Mutating an antibody Fv against an EthD domain-containing protein

The starting design was an antibody Fv that sat across a patch of helix, loop and strand on its target, an EthD domain-containing protein from Dothideomycetes. All structures and changes in binding described here were computed, not measured.

Target sequence: MPVIYTVLYPKGSVFDADYYANKHMPMALDLLPESLLGYKVYSFPDDAPFAIQCDTEFVSDEAFAGWKDGEVGKKLLEDLKKFSTEAPVIMRRTQLASST

Starting design: VH: EVKLHQSGAELVNPGASVKISCKAPGYNFDFAYMEWVKQRPGHGLEWIGEILPFNGDTNYNEKFKDKATFTADTSSNTAYMQLSSLTSDDSAVYYCAKNWLIYWGQGTTVTVSS VL: DIELTQSPSSMYASLGERVTITCKASQDIGKELNWFQQKPGKSPKTLIYHASTLIDGVPSRFSGSGSGQDYSLIISSLEFEDMGIYYCLQFGDTPYTFGGGTKLELK

Predicted structure:
Amino acid sequence: MPVIYTVLYPKGSVFDADYYANKHMPMALDLLPESLLGYKVYSFPDDAPFAIQCDTEFVSDEAFAGWKDGEVGKKLLEDLKKFSTEAPVIMRRTQLASST
Amino acid sequence: EVKLHQSGAELVNPGASVKISCKAPGYNFDFAYMEWVKQRPGHGLEWIGEILPFNGDTNYNEKFKDKATFTADTSSNTAYMQLSSLTSDDSAVYYCAKNWLIYWGQGTTVTVSS
Amino acid sequence: DIELTQSPSSMYASLGERVTITCKASQDIGKELNWFQQKPGKSPKTLIYHASTLIDGVPSRFSGSGSGQDYSLIISSLEFEDMGIYYCLQFGDTPYTFGGGTKLELK
């Protein structure tokens, strides 16, 4: 059963949204073809407490946990230094309700 | 803004161990490295190593791998560095720093008595 | 280990003067270089991230430039509060390393 992990980057000194959307997240999808099913990247107004939200869909909670222990996970984490001064908050999201 | 708070100064005997804490309040502790740095006169600044709190993964500077041990507790947003088998060469100011050395703690002075 | 050679090691400058501090890396570090300031008895304060990005809250008189092996920190018009020691550091490859520092003193 697929699961959603919401990634939030706090508003900080620097976030390179173009790099994140056009380089970082496409690389994540290419490097995790069996784990990461897709993602959606959102920006916020300048006065918001967060700069970027990325909703990532993983095949399972185990698939999410598993990427961190391999060379692919290390590469993705090291790439953070290219686009953000801020570390993300990552939260597993459970849908409680939907009108659709 | 991330503000790192380190434990207080330590005066210790040769051969003892010391454990320095670094607390990072806020919600961004887990998914960026905590770095540790040594500063003393005549030796400049030296990177000791780093830990990723999310999974406990560590990278040590080879010079310090038998001296320093890193741990992190994500439930308390606190990282720790233990220094073992202390000698006078270990007397220094030790900093934690986060997000590839962007945000710095206030420093912890360790003094090894002679 | 990547060696960072910082120049000058110390300097005197007058208020309002343009100050340039350089940092040369022993290999290409891909702009993975920060600049920080340290005042006596104080912790480091990051000024510039990733060679050229000004950290929020740092005065706009500070700027950084460079690529490959050659990097510069520029203070466009020196102010009294800019006294202290300036360091470069690289985080491109472990172990991360620091320049020797530049002590900036008022003339």

H: and L: mark the binder's heavy and light chains, and unprefixed residues belong to the target. Numbering is sequential along each chain.

The helical residue Lys81 was surrounded by H:Trp100, L:Glu32, L:Tyr49 and L:Phe91. CDR-H3 also followed the loop through Thr85 and Glu86, CDR-H1 covered Pro10 and Ala87 to Ile90, CDR-H2 reached Lys68 and Leu77, and CDR-L2 lay beside Ser13 and Val14. Each variant added one mutation to the current lead, initially this design.

Variant 1 had leucine in place of H:Ile102, a CDR-H3 residue resting against Thr85. Introduced into this binder, the mutation was predicted to be neutral for binding. Leucine kept the Thr85 contact, suggesting that either aliphatic shape suited this spot.

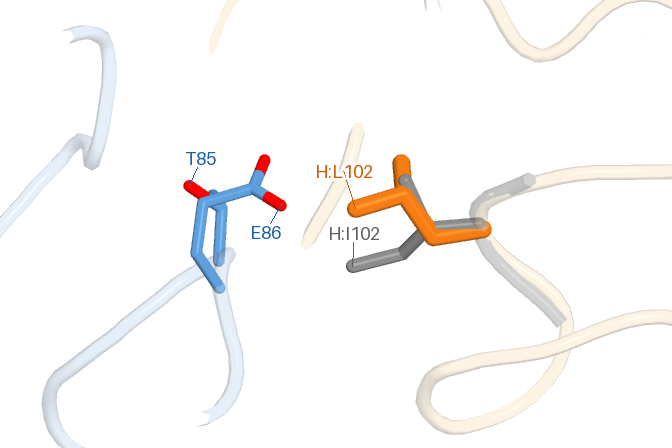
Leucine in place of H:Ile102 near Thr85 and Glu86, with the old side chain gray, the new one orange and target residues blue. Only one of the repeated predictions is pictured each time, with dashes for its possible hydrogen bonds; only those that persist from model to model count as bonds in the text.

Variant 2 had tryptophan in place of L:Tyr96, which only grazed Glu78 and Lys81 from CDR-L3. The model left the interface about as strong as before. The larger ring merely brushed Lys81, so its extra surface apparently went unused.

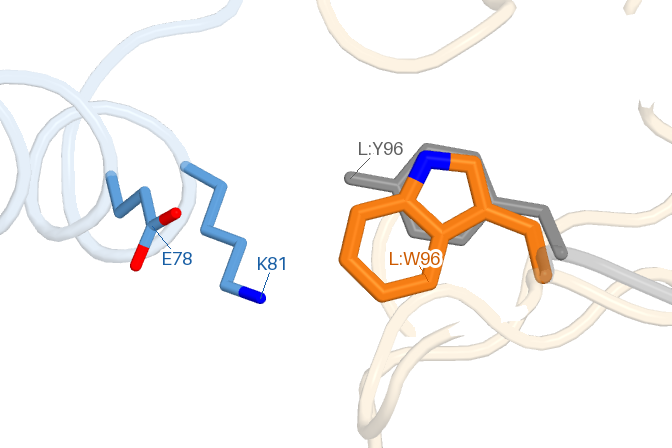
Tryptophan in place of L:Tyr96, with Glu78 and Lys81.

Variant 3 had leucine in place of the same L:Tyr96, at the fringe of Glu78 and Lys81. According to the structural model, binding was essentially unaffected. Leucine made no lasting contact with the target. With larger and smaller side chains both tolerated, this position probably contributed little.

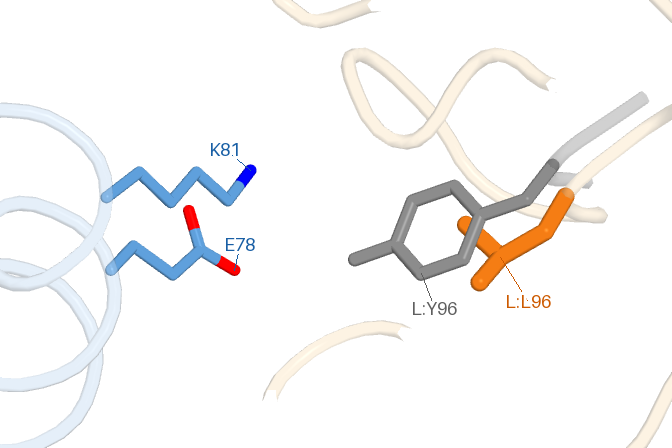
Leucine in place of L:Tyr96, with Glu78 and Lys81.

Variant 4 had arginine in place of L:Phe91, a CDR-L3 residue that leaned on Lys81 and hydrogen bonded to it through its own backbone. With arginine, the modelled binder held the target about as firmly. Both interactions survived and the side chain bonded to the Lys81 backbone, but the salt bridge from L:Glu32 to Lys81 disappeared. Gain and loss may have cancelled.

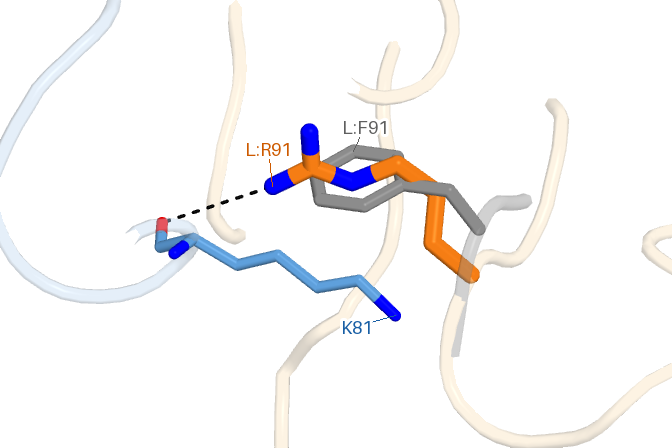
Arginine in place of L:Phe91, with Lys81.

Variant 5 had aspartate in place of H:Ala32, which touched Ala87 from CDR-H1. Predicted affinity stayed level with the current lead. Aspartate still touched Ala87 but found no charged partner, which may be why it added nothing.

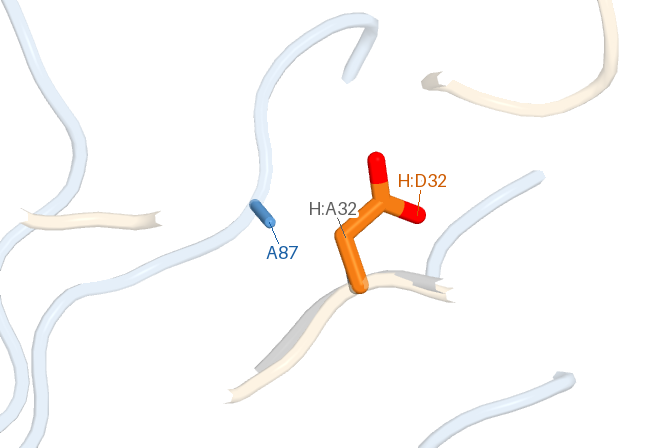
Aspartate in place of H:Ala32, with Ala87.

Variant 6 had threonine in place of L:Tyr49, a framework residue that lay against Thr85 and hydrogen bonded to the Lys81 backbone. This was expected to leave affinity roughly intact. Threonine lost the bond and scarcely reached Thr85, while H:Tyr33 gained a hydrogen bond to Glu78 and L:Glu32 a salt bridge to Lys82. Those contacts may have compensated.

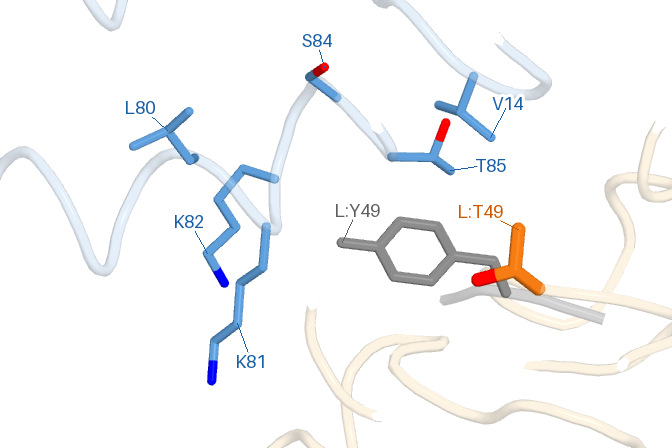
Threonine in place of L:Tyr49, with Val14, Lys81, Lys82 and Thr85.

Variant 7 had arginine in place of L:Tyr49, again replacing the ring that met Thr85 and the Lys81 backbone. The mutation was a predicted setback for binding. The model could not place the complex reliably, so no contacts explained the result. One possibility was that a long, positively charged side chain fitted poorly so near Lys81.

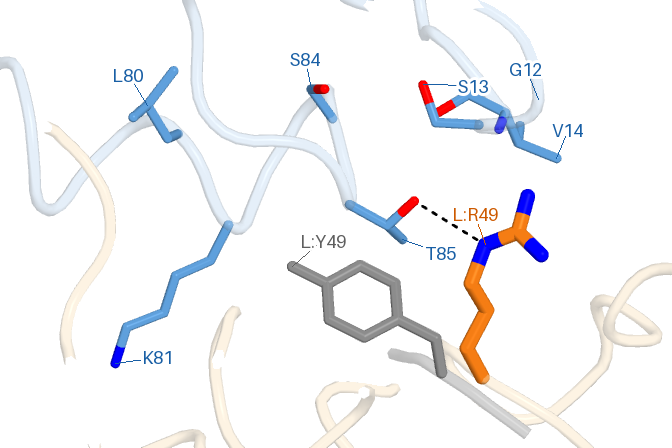
Arginine in place of L:Tyr49, with Val14, Lys81 and Thr85.

Variant 8 had leucine in place of L:Tyr49, the neighbor of Lys81 and Thr85. The model indicated an interface of much the same strength. Leucine settled against Val14, L:His50 picked up a hydrogen bond to the Lys81 backbone, and H:Tyr33 again engaged Glu78. The tyrosine thus seemed replaceable by a smaller uncharged side chain when other residues took up the slack.

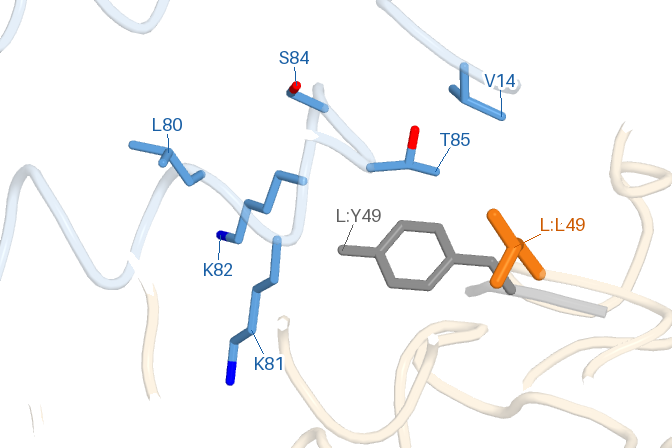
Leucine in place of L:Tyr49, with Val14, Lys81 and Thr85.

Variant 9 had isoleucine in place of H:Asn99, which hydrogen bonded to the Thr85 backbone from CDR-H3. According to the structural model, binding hardly changed. Isoleucine cannot make that side-chain bond, but it nestled against Thr85 and Ala87, and H:Tyr103 bonded to the Thr85 backbone instead. This looked like an even trade.

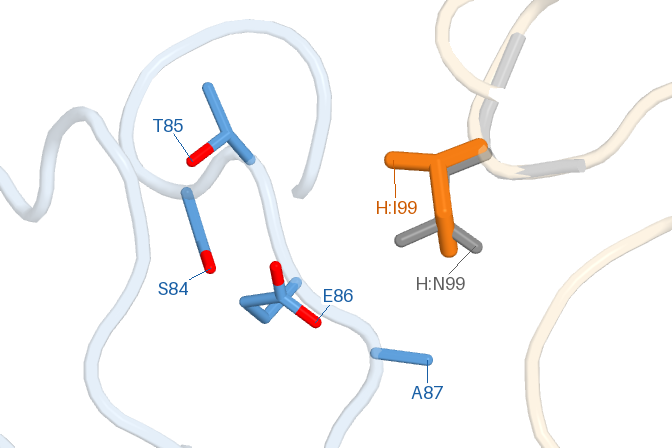
Isoleucine in place of H:Asn99, with Thr85, Glu86 and Ala87.

Variant 10 had tryptophan in place of L:Glu32, the CDR-L1 residue that touched Lys81 and formed a salt bridge with it. With tryptophan, the binder was predicted to hold on about as firmly. The ring lay against Lys82 instead. Exposed salt bridges are often worth little, because water competes for both charges, and this one appeared dispensable.

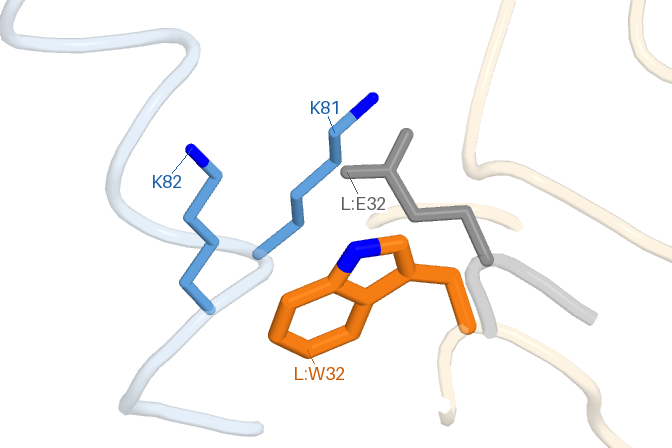
Tryptophan in place of L:Glu32, with Lys81 and Lys82.

Variant 11 had glutamate in place of L:Gly92, a CDR-L3 residue in glancing contact with Lys81. Computed affinity stayed level. Glutamate also only skimmed Lys81, while L:Glu32 switched its salt bridge from Lys81 to Lys82. The added charge seemed to reshuffle the pairing without strengthening it.

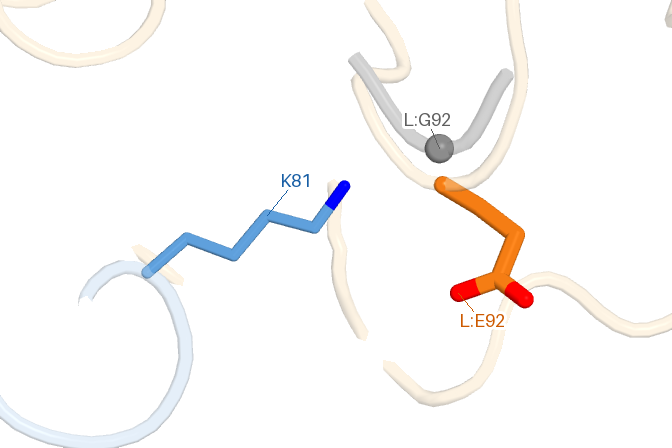
Glutamate in place of L:Gly92, with Lys81.

Variant 12 had leucine in place of L:Asp56, a CDR-L2 residue that sat against Ser13 and hydrogen bonded to it through its own backbone. The mutation was expected to raise affinity, and it was carried forward. Leucine kept the same contacts, so they did not explain the gain. Plausibly, an uncharged side chain was easier to strip of water than a carboxylate with no positive partner.

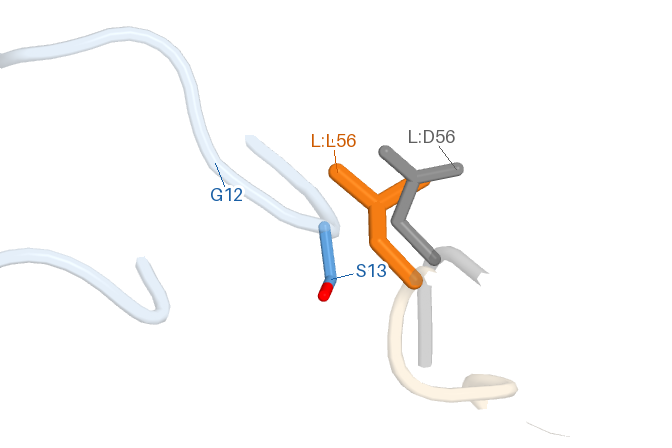
Leucine in place of L:Asp56, with Gly12 and Ser13.

Variant 13 had threonine in place of H:Asn28, a CDR-H1 residue that only brushed Glu86 and Ala87 in the current lead. This was a neutral change for predicted binding. Threonine fitted against Pro10 and Ala87, and H:Glu50 was no longer close to the like-charged Glu78. Both changes looked helpful but were apparently too small to matter.

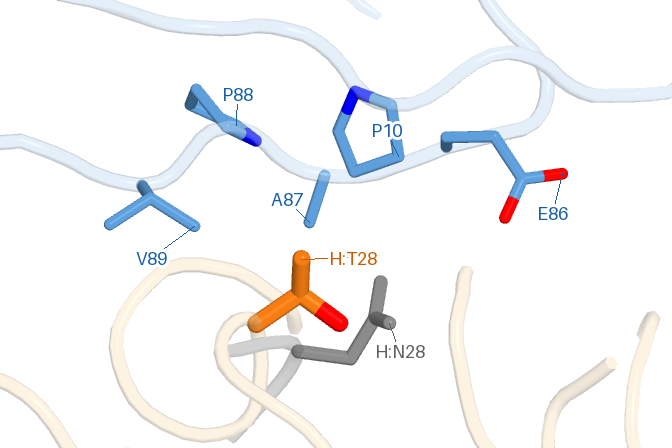
Threonine in place of H:Asn28, with Pro10, Glu86 and Ala87.

Variant 14 had leucine in place of H:Tyr27, whose ring lay against Pro10 and Val89 from CDR-H1. The model said this strengthened the interface, and the variant became the current lead. Leucine made only slight contact with Val89, but neighboring H:Asn28 gained a hydrogen bond to Glu86. Removing the bulky ring may have let the loop settle more comfortably against the target.

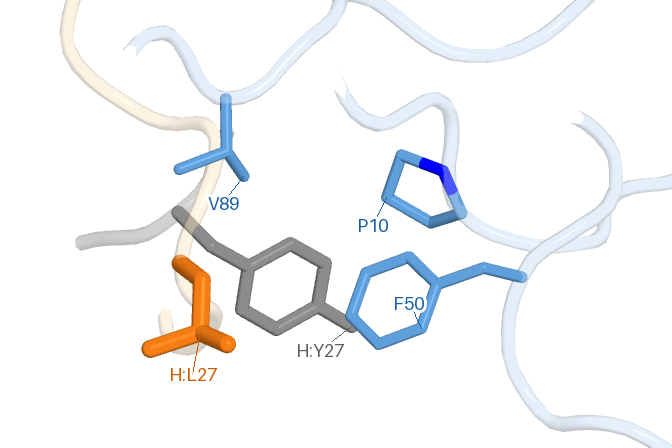
Leucine in place of H:Tyr27, with Pro10, Phe50 and Val89.

Variant 15 had glycine in place of L:Tyr49, which now rested against both Lys81 and Thr85 and still bonded to the Lys81 backbone. According to the structural model, binding decreased. Glycine made no persistent contact and the bond from H:Asn28 to Glu86 was lost, although some contacts formed elsewhere. Since threonine and leucine had been tolerated in the starting design, removing the side chain entirely probably left a gap too large to compensate for.

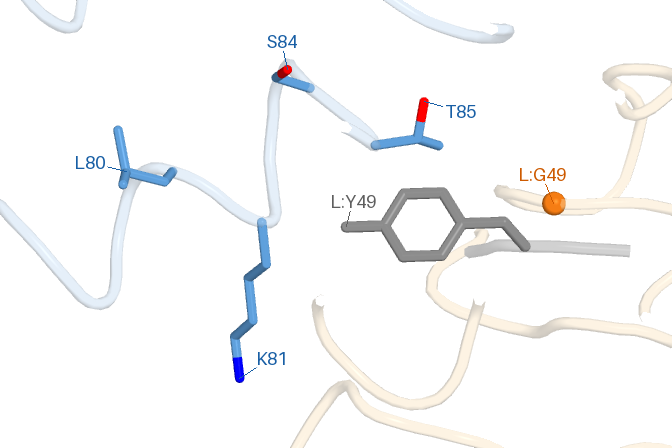
Glycine in place of L:Tyr49, with Leu80, Lys81, Ser84 and Thr85.

Variant 16 had alanine in place of L:Gly92, still at the edge of Lys81. With alanine, the modelled binder held the target about as firmly. The methyl group hardly reached Lys81 and nothing else shifted. As with glutamate, the position seemed too peripheral to matter.

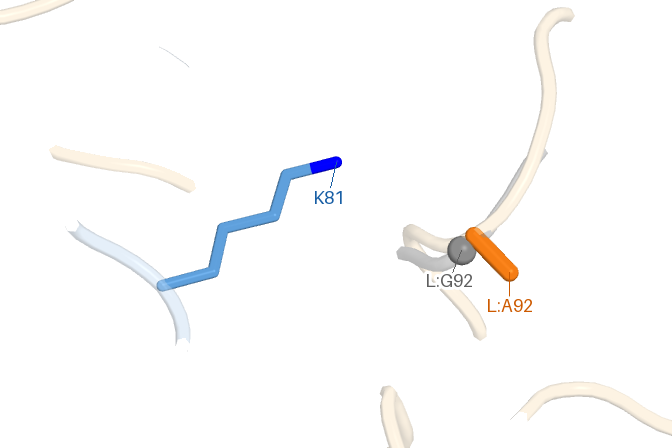
Alanine in place of L:Gly92, with Lys81.

Variant 17 had tryptophan in place of L:Thr53, a CDR-L2 residue touching Val14. Predicted affinity rose relative to the current lead, and the mutation was kept. Tryptophan retained Val14 and extended to Lys82 and Phe83, while L:Leu56 gained contact with Gly12. The broad ring likely covered nonpolar surface that threonine was too short to reach, perhaps including the hydrocarbon stem of Lys82.

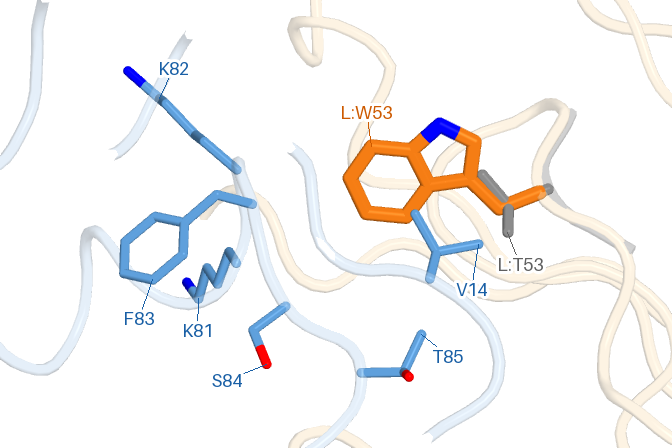
Tryptophan in place of L:Thr53, with Val14, Lys82 and Phe83.

Variant 18 had aspartate in place of H:Asn99, the hydrogen bond partner of the Thr85 backbone. Affinity was expected to remain about the same. Aspartate lost that bond and put a negative charge near Glu86, and the bonds from H:Asn28 to Glu86 and L:Tyr49 to Lys81 also vanished. The contacts did not explain the tolerance, but they suggested that none of these bonds was decisive.

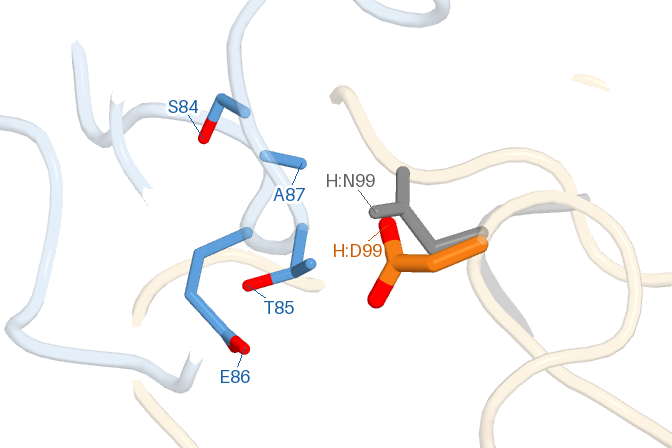
Aspartate in place of H:Asn99, with Thr85, Glu86 and Ala87.

The best design overall was variant 17, combining leucine in place of L:Asp56, leucine in place of H:Tyr27 and tryptophan in place of L:Thr53. Its predicted binding was far better than that of the starting design, and its interface was modelled with confidence.

Final design: VH: EVKLHQSGAELVNPGASVKISCKAPGLNFDFAYMEWVKQRPGHGLEWIGEILPFNGDTNYNEKFKDKATFTADTSSNTAYMQLSSLTSDDSAVYYCAKNWLIYWGQGTTVTVSS VL: DIELTQSPSSMYASLGERVTITCKASQDIGKELNWFQQKPGKSPKTLIYHASWLILGVPSRFSGSGSGQDYSLIISSLEFEDMGIYYCLQFGDTPYTFGGGTKLELK

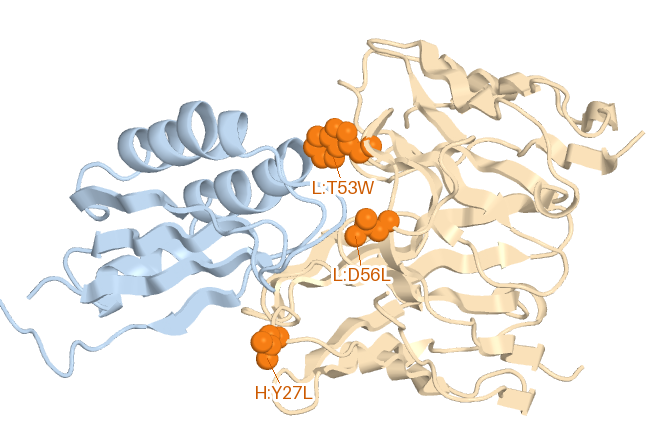
The whole final complex, with the target pale blue, the binder pale orange and side chains that differ from the start as orange spheres.

For this target, the predictions favored a binder that surrounded Lys81 and followed the adjoining loop. H:Trp100, L:Tyr49, L:Phe91 and L:Glu32 enclosed the lysine, while H:Asn99, H:Ile102 and H:Tyr103 met Thr85 and Glu86. H:Asn28 reached Pro10, Glu86 and Ala87, H:Phe31 covered Pro88 and Ile90, and H:Phe54 met Lys68. The aromatics at H:31, H:54, H:100 and H:103 were never mutated, so their importance rested on contacts alone.

Around that core, the predictions favored a large aromatic at L:53 to span Val14, Lys82 and Phe83, leucine over aspartate at L:56 beside Gly12 and Ser13, and leucine over the bulkier tyrosine at H:27. L:49 appeared to need an uncharged side chain of some size, with tyrosine, leucine and threonine all serving, and arginine and glycine the residues to avoid. Adding charges elsewhere, or varying the peripheral L:92 and L:96, brought no predicted benefit. What the model rewarded was nonpolar side chains of suitable size at the edges of the site.